# Reading mutations in a minibinder against a DJ-1/PfpI domain-containing protein

The target is a DJ-1/PfpI domain-containing protein from Eubacteriales, possibly a single domain of it. Its site consists mainly of helices and the loops beside them.

Target sequence: MVYIFHVDGYEDTEMIAPLDMLTRAGIPVTRVGVTGKTITSKMGMTIEADILPEQLDLSDCEMIFLPGGPGTKNYYDKPVIDKAIAYCVAHDCYIAAICAAPSVLAAKGVLEGKNAVCHFSVNDKMAGATVRDELVCVDGKIITGCGAAASIELGLTMVELLRGKEAADRVRHGIGYHG

Starting minibinder, 94 residues: MKDVVLHALIPAEVVPRVYDFAERLLRENGLEVARPSKNRRADAIIIPYRDPEAPPGYMIISVFVFVKDEALRERIGRELREFADRVSREYEGR

A model of the two together, with the target as the first chain:
């Protein structure tokens, strides 16, 4: 199971593109409504989350994912986010974040000694990380994307890490990816 | 959430004392403690961080215990809360 955390103000492309890649690969996804059951995106679109924080059971977790956007501030002072990070650290699950969301991982000590990428607006908030100049960075169980432009490649990387190269190549072909 | 044994906003200057107390208490109870930067099996994780929207000079400290023993989690939580509250009051009252 991949858990995608939803906060008001999340970036639409950064949430939707990885969700689409994971879904095409048959990887199960649960969407957690951190700020409530109804979530409003940066673009003003509304979705209903699959579960609320009190329903979260990480026993089947393979990966957690934090989309970026102006709502990234809503990942602070949220016990469900801290629990998800702590669980993945303690159980060797993947932790993925994109755009400004990698800075939340840095603030919580997750990126110490890691290579990572982030949106340029948070370059000075990447405590402990070596900030790379690439779309997607994988360092052990930590996966980071630099911004909305990295969203499809991040999703394909998630599929490859969870189901292997052949599964990722099938999804890549299916979305019409040239190369 | 039952796994969260502490989630507290405390003065940043006392965070090292609360962290050290939490780490000792967890280890004295036979729990393996890991840092957030290390993906490995552990029974407990301690996460101190600054919330940008919190008052200046304050940090959040969260402590997680993933064992099934509810009575142990509750006792650890009470001891952590009592210690964190005490050292925070002493600092704020100076």
């Amino acid at each position: 199971m991949v858990y995608i955390f939803h906060v008001d103000g999340y970036e639409d492309t950064e949430m939707i593109a990885p969700l689409d890649m994971l879904t095409r690969a048959g990887i199960p996804v649960t969407r957690v409504g951190v700020t409530g059951k109804t979530i409003t995106s940066k673009m003003g679109m509304t979705i209903e989350a699959d579960i609320l924080p009190e329903q979260l059971d990480l026993s089947d977790c393979e990966m957690i994912f934090l989309p970026g956007g102006p709502g990234t501030k809503n990942y602070y002072d949220k016990p469900v986010i801290d629990k998800a990070i702590a669980y993945c650290v303690a159980h060797d699950c993947y932790i993925a974040a994109i755009c400004a969301a990698p800075s939340v991982l840095a603030a919580k000590g997750v990126l110490e000694g890691k290579n990572a990428v982030c949106h340029f607006s948070v370059n000075d908030k990447m405590a402990g990380a070596t900030v790379r100049d690439e779309l997607v960075c994988v360092d052990g169980k930590i996966i980071t994307g630099c911004g909305a432009a990295a969203s499809i490649e991040l999703g394909l990387t998630m599929v490859e890490l969870l189901r292997g190269k052949e599964a990722a190549d099938r999804v890549r072909h299916g979305i019409g990816y040239h190369g | 959430m039952k796994d969260v044994v502490l989630h507290a906003l405390i003065p940043a200057e006392v965070v090292p004392r609360v962290y050290d107390f939490a780490e000792r208490l967890l280890r004295e109870n036979g729990l393996e403690v890991a840092r957030p930067s290390k993906n490995r099996r552990a029974d407990a994780i301690i996460i101190p961080y600054r919330d940008p929207e919190a008052p200046p000079g304050y940090m959040i400290i969260s402590v997680f215990v993933f064992v099934k023993d509810e009575a142990l989690r509750e006792r650890i939580g009470r001891e952590l809360r009592e210690f964190a509250d005490r050292v925070s009051r002493e600092y704020e009252g100076r």

On the target, A86, V89 and A90 form a nonpolar patch along a helix. Y76, D77, D82, K83 and K108 lie toward one side, and D92 and K141 toward the other. The binder covers this surface with three strands and their neighboring loops.

All structures and outcomes here come from computational prediction, and none is measured. Each variant is built on, and compared with, the current lead, which at first is the starting design.

## K38->E/R40->L/D51->E/F66->Y

What do these four loop mutations do?

Prediction: They are strongly deleterious, and no reliable complex is obtained. In the lead, binder F66 rests on target A86, Y87, A90 and H91, while binder R40 shares a backbone hydrogen bond with target V89. A hydroxyl may fit poorly there, or losing two positive charges may matter, but the causes cannot be separated.

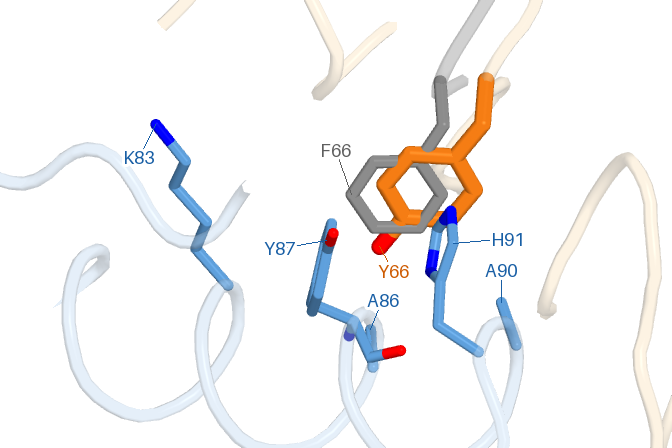
Binder F66->Y near target A86, Y87, A90 and H91, with the old side chain gray, the new one orange and target residues blue. Each close-up shows one of several predicted models, with close polar atoms joined by dashes; the discussion ignores those that don't recur across predictions.

## N39->W/I45->S/D51->L/I60->Q

What if two loop residues become nonpolar and two strand residues polar?

Prediction: Computed affinity decreases sharply. Binder W39 reaches target C88, V89, I95 and I142 but gives up a hydrogen bond to the target's C93 backbone. Binder S45 keeps target A86 while losing V89 and A90, and binder Q60 leaves target D77. The new loop packing may not repay what the strands lose.

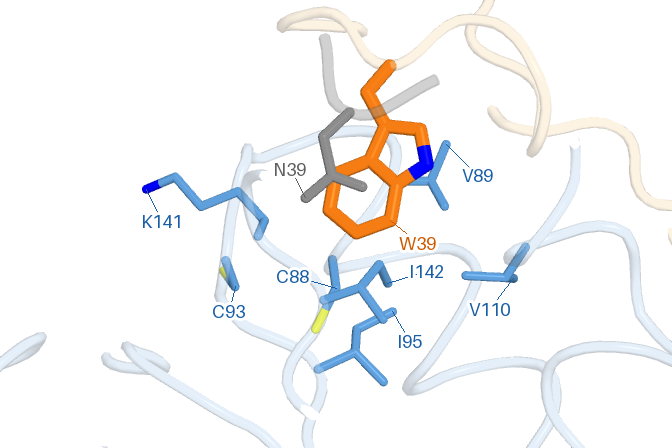
Binder N39->W with target C88, V89, I95, K141 and I142.

## M1->L/Y49->Q

How does the binder fare with an N-terminal leucine and glutamine at 49?

Prediction: It scores far below the current lead. Binder Y49 lies against target Y76, D82 and K108, hydrogen bonding to D82 and the D77 backbone. Glutamine engages only target K108, and binder L1 loses target V80. The missing ring and hydroxyl are the likelier cause.

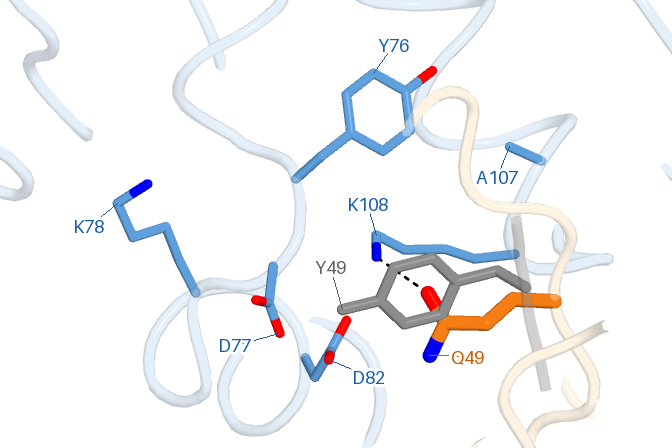
Binder Y49->Q with target Y76, D77, D82 and K108.

## H7->K/N39->K

What follows from introducing two lysines?

Prediction: The calculation strongly disfavors the pair and cannot place the binder with confidence. In the lead, binder H7 hydrogen bonds to target D77, and binder N39 sits against target D92 and K141. Lysine might miss histidine's geometry at 7, or be repelled at 39 by target K141.

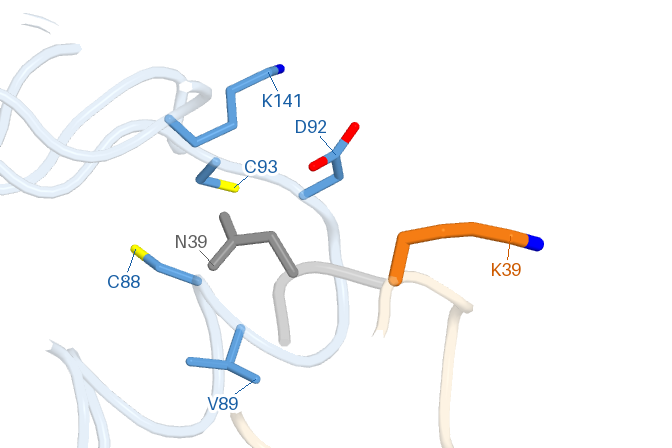
Binder N39->K, overlaid on the lead's pose, near target D92, C93 and K141.

## S37->Q/K38->Q/D51->P/I60->V

How do two glutamines, a proline and a valine compare with the lead?

Prediction: Modelled affinity decreases greatly. Binder Q37 still touches target E112 but lacks the backbone hydrogen bond to target G109, and the shorter binder V60 hardly reaches target D77. Binder H7 also loses packing, which suggests that the disturbance spreads beyond the mutated positions.

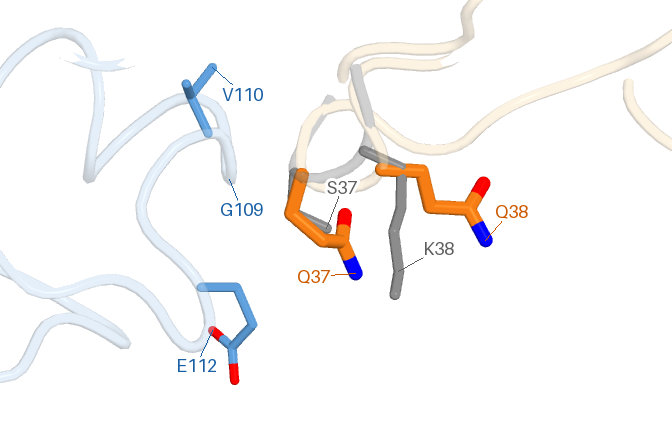
Binder S37->Q/K38->Q with target G109, V110 and E112.

## E53->I

What happens when a loop glutamate becomes isoleucine?

Prediction: This single mutation is highly deleterious, leaving the bound arrangement uncertain. Binder E53 only grazes target K73, so its contacts do not explain so large an effect.

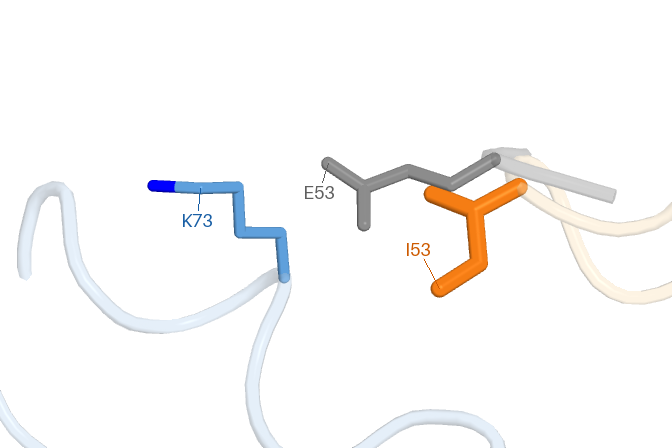
Binder E53->I beside target K73.

## I45->V

What does removing one carbon from this strand residue do?

Prediction: Computed affinity increases, and the variant becomes the current lead. Binder I45 touches target A86, V89 and A90, whereas valine touches only A86. However, binder I47 now reaches target I85, and binder P36 meets target G109. The smaller side chain may let its neighbors settle closer.

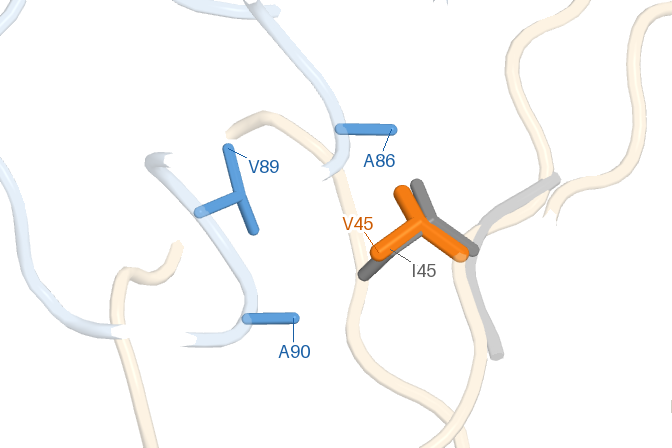
Binder I45->V with target A86, V89 and A90.

## A34->T/P48->L

How do threonine in a loop and leucine in the second strand fare?

Prediction: The pair is beneficial and is carried forward. Before and after, binder position 34 only skims target V89, and binder position 48 skims target A107 and K108. Elsewhere, binder P36 gains target K108 and binder I47 gains target D82, while binder N39 loses its hydrogen bond to target C93. The benefit looks indirect, perhaps because leucine suits a strand better than proline does.

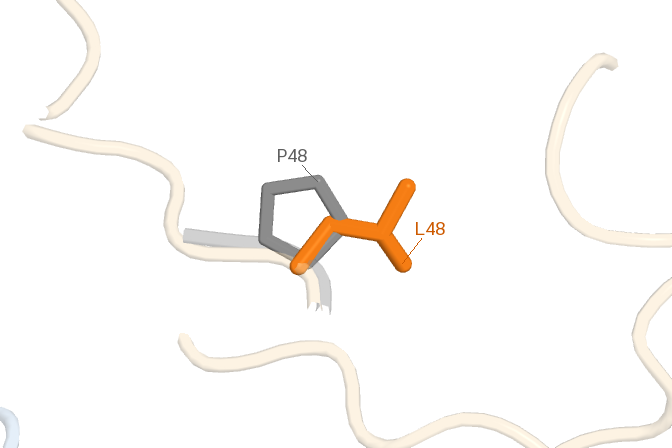
Binder P48->L, with no target residue near enough to be drawn.

## H7->N/N39->M

What is the effect of asparagine at 7 with methionine at 39?

Prediction: The variant scores below the current lead. Binder N39 now touches only target V89, and methionine adds I95, K141 and I142. Binder N7, however, loses histidine's hold on target D77 and P79, and binder Y49 slips from target Y76 and the D77 backbone. Those losses plausibly outweigh the added packing.

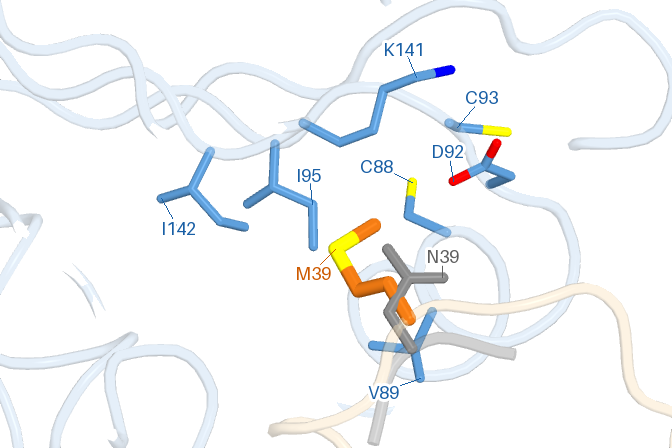
Binder N39->M with target V89, I95, K141 and I142.

## N39->M/R41->H/A42->L/I47->F

What if three loop mutations accompany an aromatic ring at 47?

Prediction: The set is strongly disfavored by the calculation. Binder M39 again reaches target I95 and I142, binder L42 adds packing on target A90, and binder F47 adds target K108. Yet binder P36 loses target K108 and G109, and binder S37 loses its backbone bond to G109. The extra bulk may displace that loop.

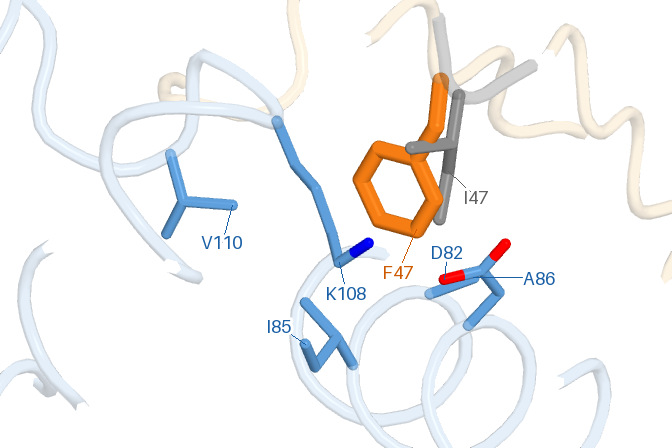
Binder I47->F with target D82, I85, A86 and K108.

## D3->E/N39->M/R41->P/F64->V

How does methionine at 39 fare alongside a longer acid, a proline and a valine?

Prediction: Modelled affinity increases, making this the current lead. Binder E3 keeps the salt bridge to target K83, and binder M39 touches target D92 and K141 as well as V89. Binder V64 stays on target K83 and A86 but leaves D82, which gains a hydrogen bond from binder H7. Binder V4 gains target P79 and K83, although binder A42 loses its backbone bond to target A90. Removing the ring may make room near target D82, but no single mutation can be credited.

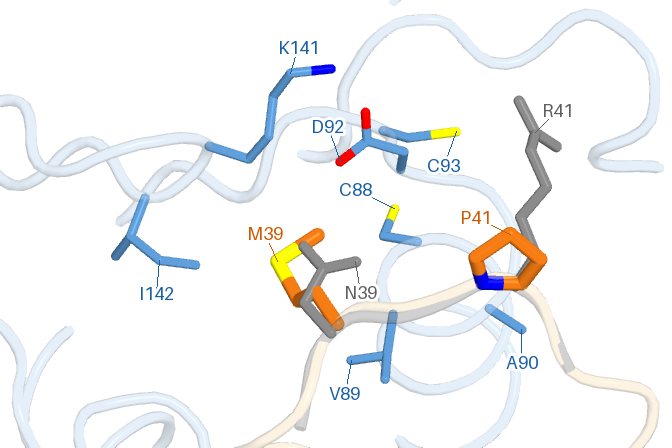
Binder N39->M/R41->P with target V89, A90, D92 and K141.

## E3->W/Y49->K/D51->L/F66->M

What comes of replacing two acids and two aromatic residues?

Prediction: The variant scores far below the lead, with no trustworthy placement on the target. It removes binder E3, the charge partner of target K83, along with the rings of binder Y49 and F66. Any of these losses could contribute.

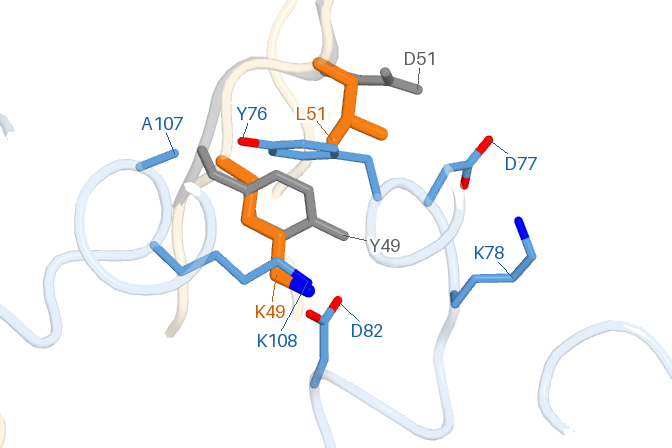
Binder Y49->K/D51->L, overlaid on the lead's pose, near target Y76, D77, D82 and K108.

## V45->I/R50->V

What happens when isoleucine returns at 45, with valine at 50?

Prediction: The pair is about neutral, and the lead is unchanged. Binder I45 keeps target A86 but loses V89, and binder I47 loses target I85 and A86. Binder position 50 scarcely meets target Y76 either way. A new hydrogen bond from binder Y49 to target K108, replacing the one to D77, may help compensate. Valine's earlier advantage at 45 may depend on context or be offset here by R50->V.

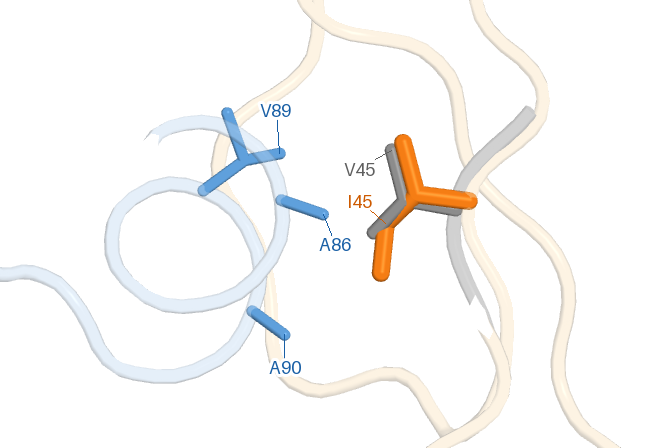
Binder V45->I with target A86, V89 and A90.

## M1->R/Y49->L

How do an N-terminal arginine and leucine at 49 compare with the lead?

Prediction: Expected affinity decreases. Binder L49 lies against target Y76, A107 and K108, but its side chain cannot hydrogen bond to D77 or D82. Binder R1 leaves target P79, V80 and K83 for E54. Nonpolar packing alone seems insufficient at 49, though the arginine may share the blame.

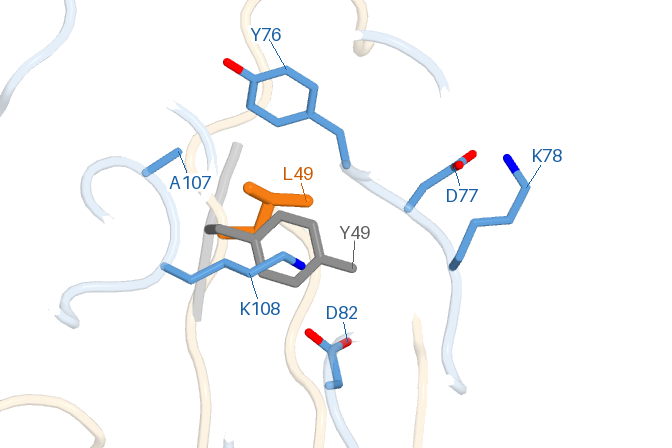
Binder Y49->L with target Y76, D77, D82, A107 and K108.

## E53->Y

What does tyrosine do at this loop position?

Prediction: Computed affinity is essentially unchanged, so the mutation is not carried forward. Binder Y53 rests on target K73 and Y76, where glutamate hardly touches K73, yet the added contact brings no gain. The negative charge appears dispensable, so the earlier isoleucine result may reflect a branched side chain disturbing the loop.

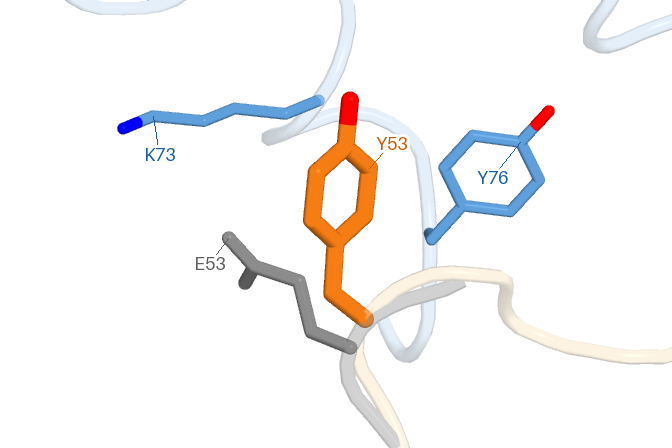
Binder E53->Y with target K73 and Y76.

## I47->R/Y49->S

What if the second strand presents arginine and serine?

Prediction: The pair is severely deleterious, and the binder adopts a different pose. Binder I47 normally lies on target D82, I85, A86 and K108, whereas arginine only brushes D77 and D82. Binder S49 keeps just a faint touch on target A107 and K108. Losing both neighboring side chains probably unseats the strand.

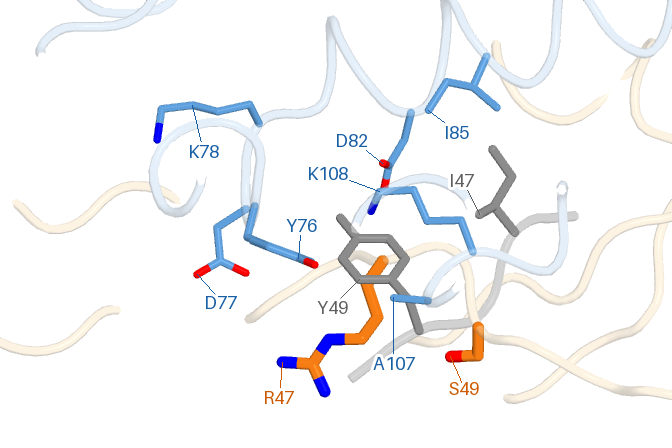
Binder I47->R/Y49->S with target Y76, D77, D82, I85 and K108.

## The best design: D3->E/A34->T/N39->M/R41->P/I45->V/P48->L/F64->V

With these mutations carried forward, the design scores far above the start, and its interface is predicted with confidence.

Final sequence: MKEVVLHALIPAEVVPRVYDFAERLLRENGLEVTRPSKMRPADAVIILYRDPEAPPGYMIISVVVFVKDEALRERIGRELREFADRVSREYEGR

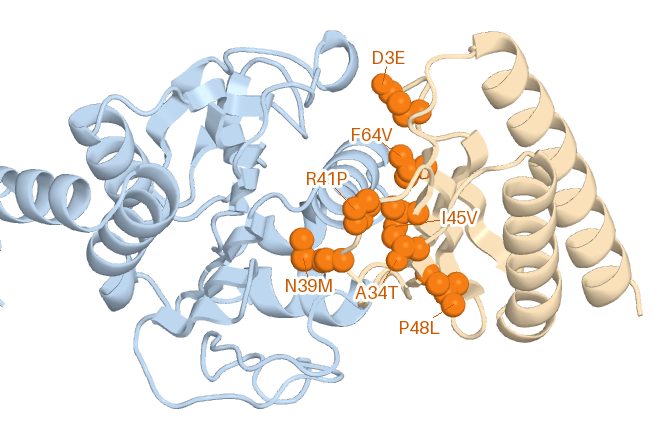
The final complex, with the target pale blue, the binder pale orange and side chains that differ from the start as orange spheres.

The predictions favor a tyrosine at binder position 49, pairing a ring against target Y76 and K108 with hydrogen bonds to target D82 and the D77 backbone. They also favor histidine at binder position 7, bonding to the same two acids. Every variant that replaces either residue fares worse, though always with other mutations present.

Over the target helix, the favored binder side chains are modest and nonpolar: valine or isoleucine at 45, isoleucine at 47 and valine at 64, with the ring of F66 covering target A86, Y87, A90 and H91. At the edges, the best design keeps binder M1 on target P79 and V80, an acid at binder position 3 facing target K83, and the binder S37 backbone bonded to target G109. Methionine fits at binder position 39, but appears in losing variants too.

The calculations argue against isoleucine at binder position 53 and, less directly, against polar substitutions at 45, 47 and 60 or extra bulk at 47. Added peripheral packing is not favored when it comes with the loss of established hydrogen bonds to target D77 or G109.